# Minibinder substitutions against 6-carboxy-5,6,7,8-tetrahydropterin synthase

The target was 6-carboxy-5,6,7,8-tetrahydropterin synthase from Alphaproteobacteria.

Target sequence: MSTFEVFREFYFEAAHALYDPEAPEGGKYRNLHGHSFRVRVTLRGEPTLEEQWVMDLGKLGRRLAELRERLDHSFLNDLEGLGKPTLENLCAYVWRDLAPDLPGLAEVGIFRDSCFEGCVYRGD

Starting binder sequence: HRPPPASGPNAISEAEYRKLIKEISEILLKMSKAKSKKEAEKYAAEVKAVLIKLKEGGVRPLYVIEDVNLNGVTKEAIKTFMQLADEVYQ

Structure prediction before any mutation:
Amino acid sequence: MSTFEVFREFYFEAAHALYDPEAPEGGKYRNLHGHSFRVRVTLRGEPTLEEQWVMDLGKLGRRLAELRERLDHSFLNDLEGLGKPTLENLCAYVWRDLAPDLPGLAEVGIFRDSCFEGCVYRGD
Amino acid sequence: HRPPPASGPNAISEAEYRKLIKEISEILLKMSKAKSKKEAEKYAAEVKAVLIKLKEGGVRPLYVIEDVNLNGVTKEAIKTFMQLADEVYQ
């Protein structure tokens, strides 16, 4: 039986501000702006005998829509448990959110298509 | 390194792009100070009109999202801006 990777992607936009510890009155946030992120969620496994798929991609899509609703139009600085809004922290945040519900989770990729940057996380 | 924000046969100039981006930021600041729902809706319509010009000028939405200065803009106005961009670019 062959092993396959299947995936869905979604976009979200969020705002964040950069913390400037050297600001005159101690640290302050500045450069408030938005980012557009592309998220790819990949599952790996063998197709089941009955369904012949690794995962119902419609079910995956519905699960990802729930996550997207929380991320889209949000302020990354306000997301509990994210920490500094780096690509690495976003990847780990998304992984931790999805992993309990998605057996076979193999990879979370988060990309900034505006500047050709990205981060890929495959768990511990 | 980043590609130019506008592309295609109707691409607006860099100068026109920067003018439109600055206009959005200025309208969002006014929206942040709006004293009524009706006033805020007026400014939302103005932002949408500029977004339409950007789309027609060959600008992809991810550049608009990233280039508009949001300093001083309220969270409510930022969410409205992002929603309007979704609407225009869908």
């Amino acid at each position: 039986m062959s092993t396959f990777e299947v995936f869905r992607e979604f976009y979200f936009e969020a705002a964040h501000a950069l913390y400037d510890p050297e600001a005159p009155e101690g640290g302050k946030y500045r450069n408030l702006h938005g980012h557009s992120f592309r998220v790819r969620v990949t599952l790996r496994g063998e197709p089941t005998l009955e369904e012949q798929w690794v995962m119902d991609l419609g079910k995956l899509g519905r699960r990802l829509a729930e996550l997207r609703e929380r991320l889209d139009h949000s302020f990354l600085n306000d997301l509990e448990g994210l920490g500094k809004p780096t690509l690495e922290n976003l990847c780990a945040y998304v992984w931790r959110d999805l992993a309990p519900d998605l057996p076979g989770l193999a990879e979370v990729g988060i990309f900034r298509d505006s500047c050709f940057e990205g981060c890929v996380y495959r768990g511990d | 390194h980043r590609p130019p924000p506008a592309s295609g046969p109707n691409a607006i100039s860099e100068a026109e792009y920067r003018k439109l981006i600055k206009e959005i930021s200025e309208i969002l600041l006014k929206m942040s100070k709006a004293k009524s729902k009706k006033e805020a809706e007026k400014y939302a319509a103005e932002v949408k009109a500029v977004l339409i010009k950007l789309k027609e000028g060959g600008v992809r939405p991810l550049y608009v999202i990233e280039d508009v200065n949001l300093n001083g803009v309220t969270k409510e106005a930022i969410k409205t801006f992002m929603q309007l961009a979704d609407e225009v670019y869908q």

Every structure and binding outcome here is a prediction drawn from a modelled interface, and none was measured.

## Binder helix 3 and its surroundings

Trial 1 changed E to K at position 66, in binder helix 3. The glutamate had rested against target H35, formed a salt bridge with target R112 and hydrogen-bonded to target S114. The variant came out far behind the starting sequence in the prediction. It could not be placed reliably on the target, plausibly because lysine turned an attraction to R112 into a repulsion.

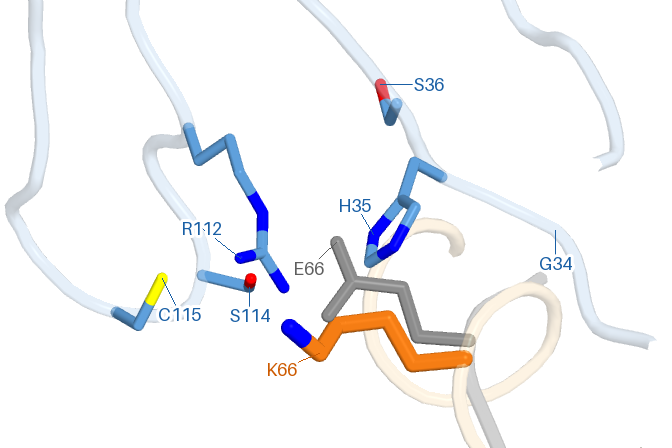
E to K at position 66, overlaid on the parent's pose, with the old side chain gray, the new one orange and target residues, including H35, R112 and S114, blue. Throughout, dashed lines are the polar contacts of just the one model drawn; the text follows the consensus of the predictions, so the two can differ.

Trial 2 changed I to H at position 65, where the isoleucine had lain against target E13, G34 and H35. The predicted effect was strongly negative, and no dependable bound arrangement emerged. A flat, polar ring probably fitted badly in a space that had held a branched hydrocarbon.

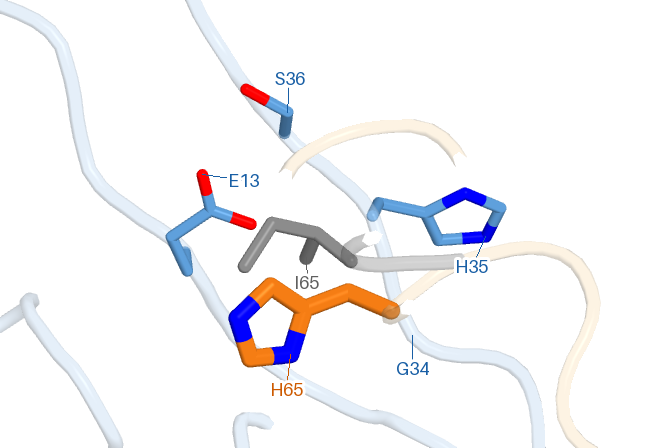
I to H at position 65, with target E13, G34, H35 and S36.

Trial 3 combined V to R at position 68 with D to L at position 86. Binder V68, in a loop, had only grazed target H33. Binder D86, in helix 4, had hydrogen-bonded to target H73 while sitting near the like charges of target E13 and D72. This was a far poorer predicted binder, with an uncertain placement. The loss of a hydrogen-bonding group or the arrival of a bulky arginine may have outweighed any relief of repulsion, but the substitutions could not be separated.

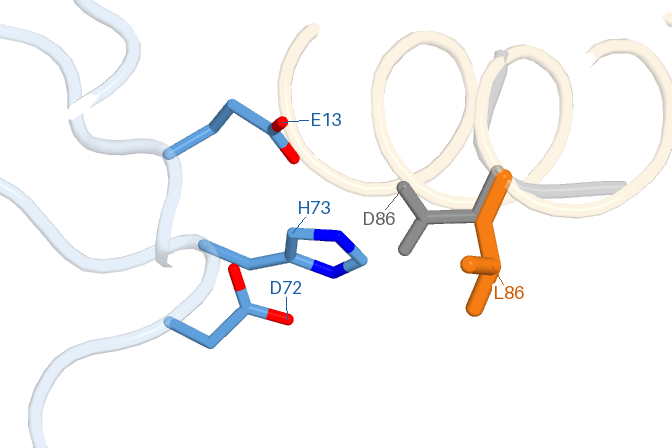
D to L at position 86, overlaid on the parent's pose, with target E13, D72 and H73.

Trial 4 changed E to S at position 66, replacing the partner of target H35, R112 and S114. The variant came out behind in the prediction, and its position on the target was unresolved. Serine can form hydrogen bonds but is short and uncharged, so losing the acid appeared costly even without a charge reversal.

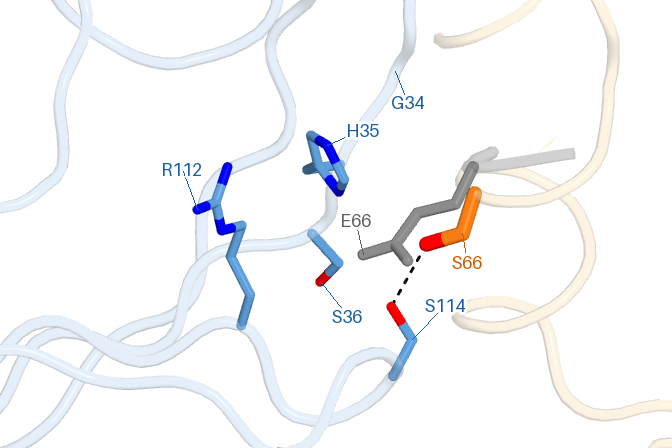
E to S at position 66, with target H35, R112 and S114.

Trial 5 changed L to M at position 62, a helix 3 residue that had leaned on D113 and S114 in a target loop. The result was a better predicted binder and became the parent sequence. Methionine touched the same residues, so the contacts alone did not explain the gain. Its flexible, unbranched chain may have followed the loop's surface more closely.

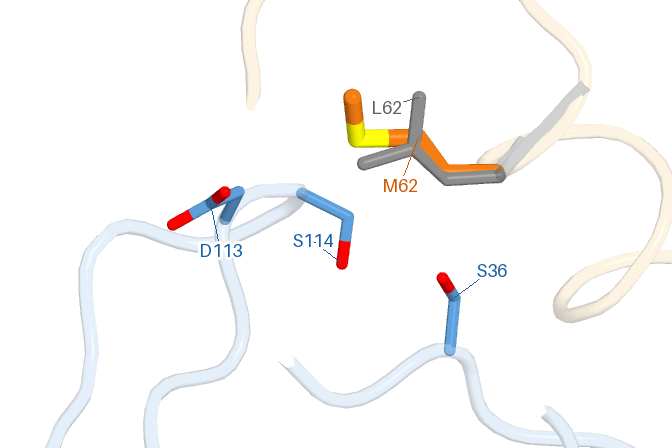
L to M at position 62, with target S36, D113 and S114.

Trial 6 paired Y to R at position 17 with E to D at position 66. Binder Y17, in helix 1, had made no lasting target contact, whereas E66 had engaged target H35, R112 and S114. The predicted effect was negative. Binder D66 kept the bonds to R112 and S114 and hydrogen-bonded to the backbone of target S36, while a backbone hydrogen bond between binder I65 and target G34 disappeared. This trial alone could not assign the cost to either substitution.

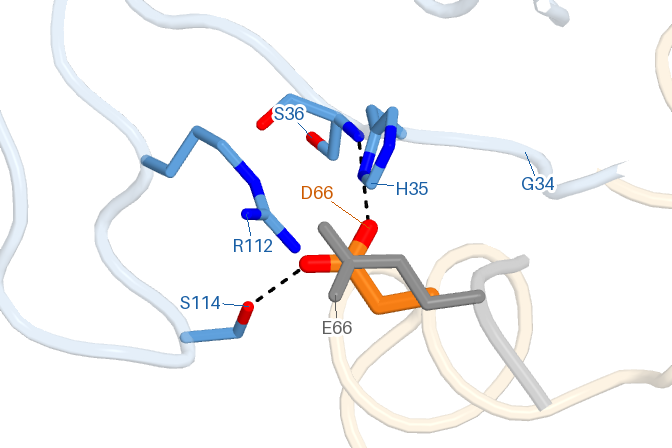
E to D at position 66, with target S36, R112 and S114.

Trial 7 changed E to I at position 66, again removing the glutamate that had bonded to target R112 and S114. The variant fell far behind the parent sequence in the prediction and had no trustworthy bound structure. Isoleucine's side chain offers neither charge nor hydrogen bonds, which probably left those polar target groups without a partner.

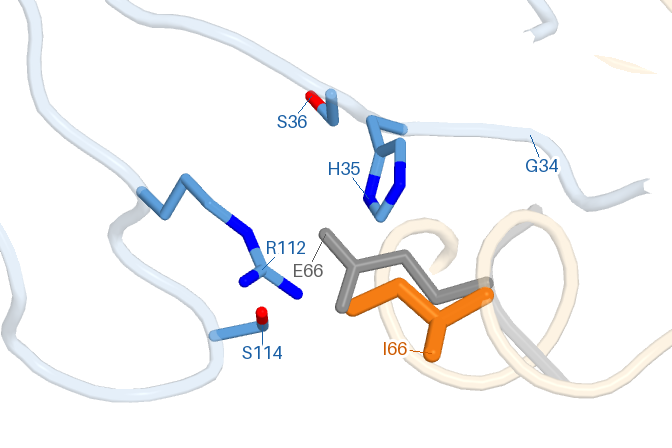
E to I at position 66, overlaid on the parent's pose, with target H35, R112 and S114.

## Binder helix 4 and the contact with target R112

Trial 8 changed K to S at position 79, where the helix 4 lysine had lain against target F75. This gave a poorer predicted binder. Serine made no consistent contact with the target, suggesting that lysine's long hydrocarbon stem had usefully covered the aromatic ring.

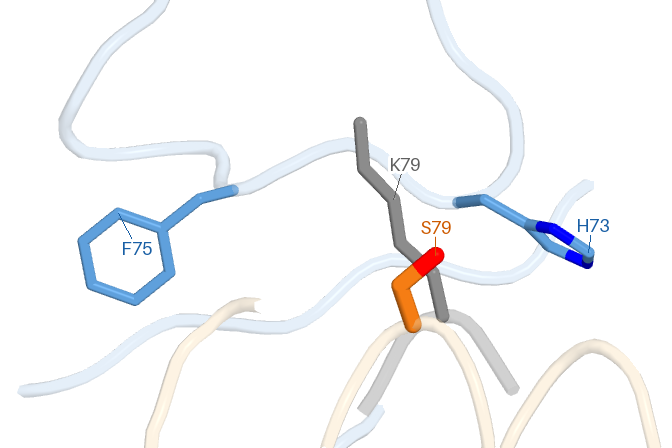
K to S at position 79, with target H73 and F75.

Trial 9 changed E to D at position 66 on its own, shortening the acid that had met target H35, R112 and S114. The prediction was essentially unchanged, and the parent sequence kept its glutamate. Aspartate preserved the salt bridge to R112 and hydrogen-bonded to H35 and S114, so charge seemed to matter more than length. By inference, the loss in trial 6 involved Y to R at position 17, perhaps through an effect on the binder's own fold.

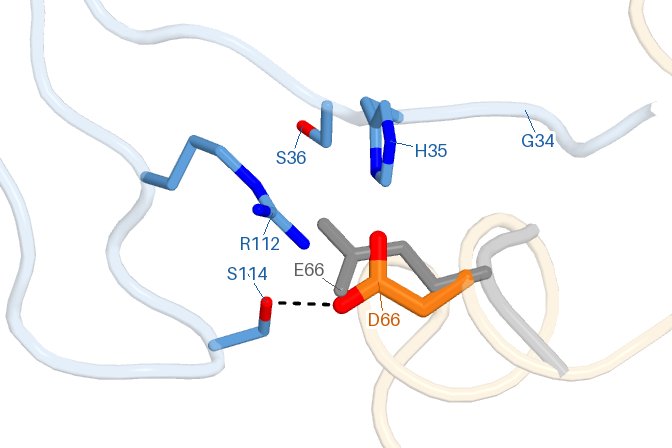
E to D at position 66, with target H35, R112 and S114.

Trial 10 joined R to A at position 18 with M to Y at position 82. Binder R18 had had no regular target partner, while M82, in helix 4, had nestled against target E13, A14, A15 and H73. The pair came out about level in the prediction and was not kept. Tyrosine retained those contacts except A15. Binder I65 and L70 lost their backbone hydrogen bonds to target G34 and L32, and L70 drew away from target H33. The ring's broad surface may have offset these losses, although its effect was not isolated.

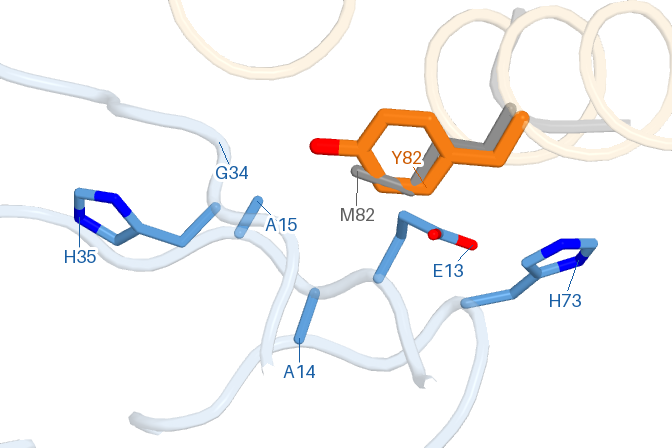
M to Y at position 82, with target E13, A14, A15 and H73.

## Around target E13 and L32

Trial 11 combined S to D at position 25, in helix 1, with P to K at position 61, in helix 3. Neither original residue had made a sustained target contact. The variant came out far ahead in the prediction, and both substitutions passed into the parent sequence. Binder K61 formed a salt bridge with target E13, D25 remained without a partner, and binder I65 lost its backbone hydrogen bond to target G34. The new charge pair was the likeliest explanation, though removing proline from a helix or altering position 25 could also have contributed.

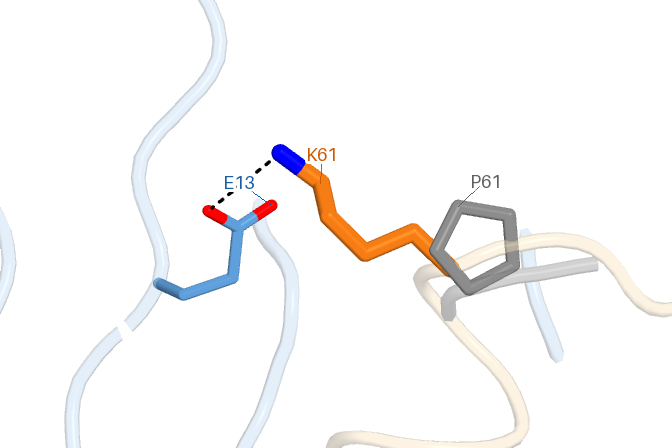
P to K at position 61, with target E13.

Trial 12 changed M to N at position 82, where methionine had covered target E13, A14, A15 and H73. The predicted effect was large and negative, with no reliable placement of the binder. Asparagine is shorter and more polar than methionine, and probably could not cover the target's alanine patch. Together with the tolerated tyrosine, this suggested a need for bulk and nonpolar surface.

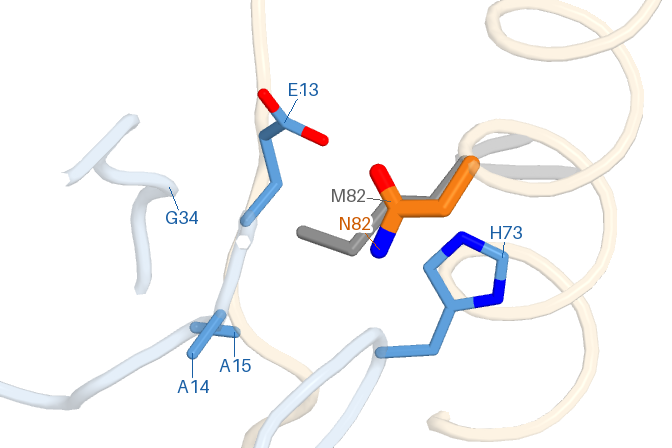
M to N at position 82, overlaid on the parent's pose, with target E13, A14, A15 and H73.

Trial 13 changed V to M at position 73, a binder loop residue that had just brushed target L32. The predicted effect was neutral, and the parent sequence stood. Methionine found no stable contact, and binder L70 lost its backbone hydrogen bond to L32. The position seemed too peripheral for a longer side chain to add anything.

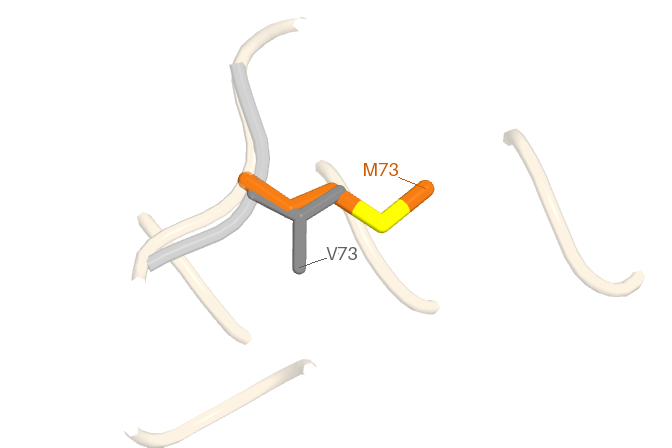
V to M at position 73, with no target residue near enough to be drawn.

## The target loops bearing S114 and H73

Trial 14 paired R to K at position 2 with M to A at position 62. Binder R2, in the N-terminal loop, had touched target S114, and M62 had rested on target D113 and S114. The variant was a much poorer predicted binder. Binder K2 held no lasting contact, and A62 only skimmed target S36 and S114. Reduced coverage of this target loop was the probable cause, and either substitution could have contributed.

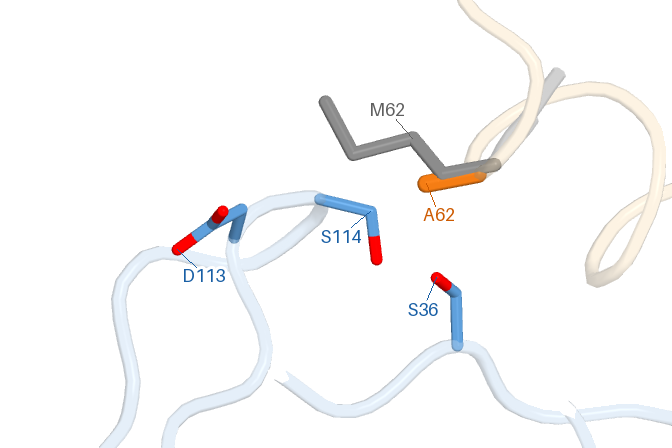
M to A at position 62, with target S36, D113 and S114.

Trial 15 combined Y to Q at position 63 with M to K at position 82. Binder Y63 had pressed against target S114, and M82 against target E13, A14, A15 and H73. In the prediction the pair came out far behind, and the bound arrangement was uncertain. Losing the aromatic ring, placing a charge against the target's alanines, or both might have been responsible.

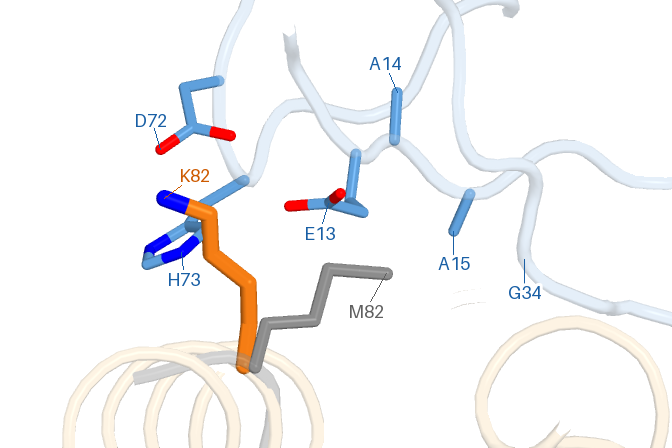
M to K at position 82, overlaid on the parent's pose, with target E13, A14, A15, D72 and H73.

Trial 16 brought together M to A at position 62 and Q to E at position 83. The methionine had contacted target D113 and S114, and the helix 4 glutamine had contacted target H73. Their combined predicted effect was negative. Binder E83 still met H73, but A62 made only faint contact with target S36 and S114, and binder E66 lost its salt bridge to target R112. Alanine at position 62 was common to this loss and that of trial 14, which suggested a need for a larger side chain, although it was never tested alone.

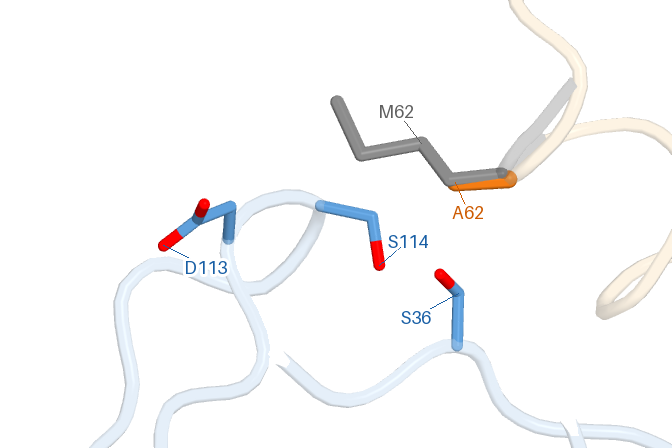
M to A at position 62, beside target S36, D113 and S114.

## Target F75 and the acids E13 and D78

Trial 17 changed I to T at position 78, where the helix 4 isoleucine had sat against target L32 and F75. The variant was a comparable predicted binder and was not carried forward. Threonine kept the contact with F75 but not L32, and binder N71 lost its hydrogen bond to the L32 backbone. A smaller branched side chain apparently preserved enough of the fit.

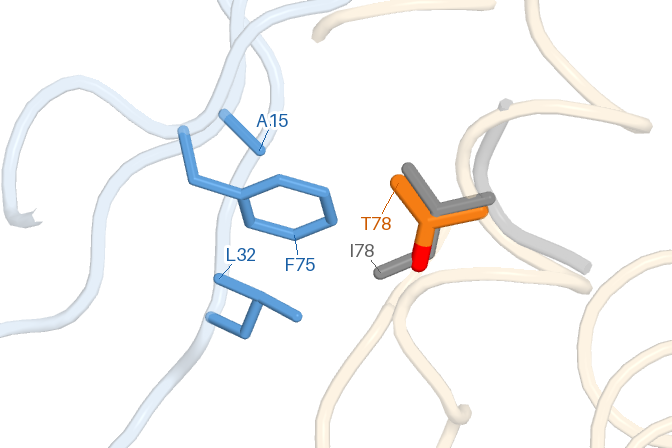
I to T at position 78, with target A15, L32 and F75.

Trial 18 changed K to S at position 61, replacing the salt-bridge partner of target E13. The variant came out far behind in the prediction. Serine scarcely reached E13 and could not complement its charge. Because binder D25 was still present and the proline still absent, this supported the lysine itself as the main source of the gain in trial 11.

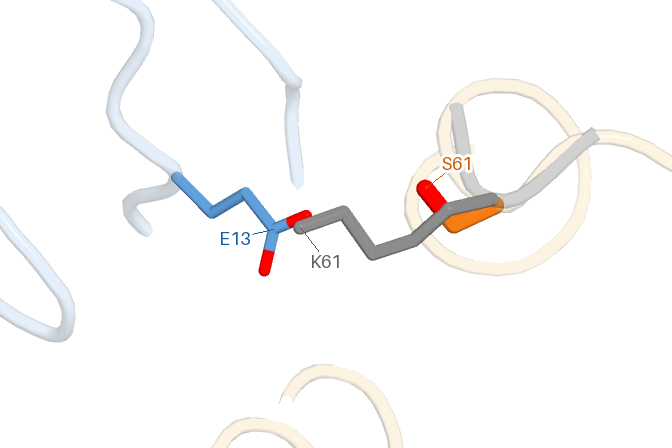
K to S at position 61, with target E13.

Trial 19 changed K to E at position 75 of the binder. That lysine had lain along target F75 and formed a salt bridge with target D78. The substitution produced a poorer predicted binder. Glutamate maintained the contact with the ring but lost the salt bridge, so the cost probably came from setting a negative charge near target D78.

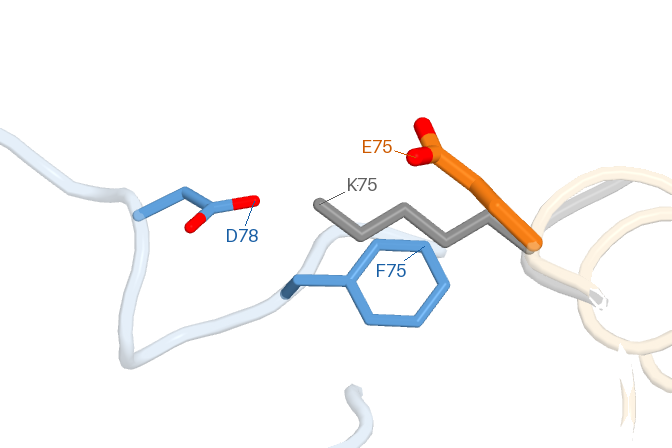
K to E at binder position 75, with target F75 and D78.

## The whole interface

The best predicted binder was the parent sequence established in trial 11, which came out far ahead of the starting sequence. It carried S to D at position 25, P to K at position 61 and L to M at position 62.

Final binder sequence: HRPPPASGPNAISEAEYRKLIKEIDEILLKMSKAKSKKEAEKYAAEVKAVLIKLKEGGVRKMYVIEDVNLNGVTKEAIKTFMQLADEVYQ

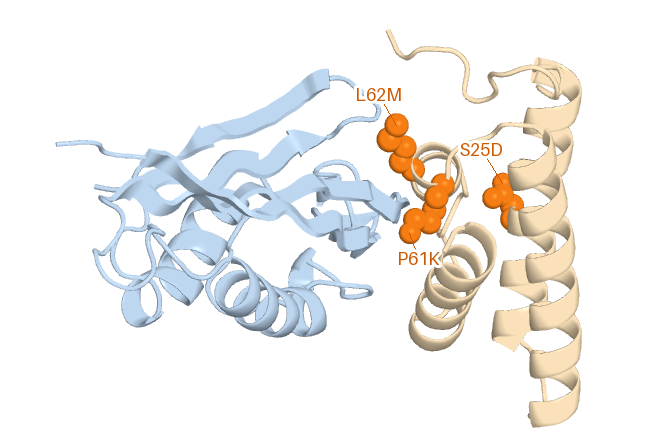
The final complex, with the target pale blue, the binder pale orange and the side chains that differ from the start as orange spheres.

On binder helix 3, the predictions favored complementary charges flanking close nonpolar contacts. Position 61 did best with lysine facing target E13, and position 66 called for an acid, either E or D, facing target R112. Between them, methionine was preferred to leucine at position 62, against target D113 and S114, and isoleucine to histidine at position 65, against target G34 and H35.

On binder helix 4, they favored a large, mostly nonpolar residue at position 82, with methionine retained and tyrosine tolerated in a paired substitution. Lysines suited positions 75 and 79, where both lay on target F75 and the former also paired with target D78. Position 78 accepted threonine. The preceding binder loop held the backbone of target L32 through L70 and N71, though either hydrogen bond could be lost with little predicted change.

The predictions argued against a neutral or positive residue at position 66, an acid at position 75, and short polar residues at positions 61, 79 and 82. With less certainty, because they were tested only alongside other substitutions, they also discouraged alanine at position 62 and the replacements tried for binder R2, Y17, Y63, V68 and D86.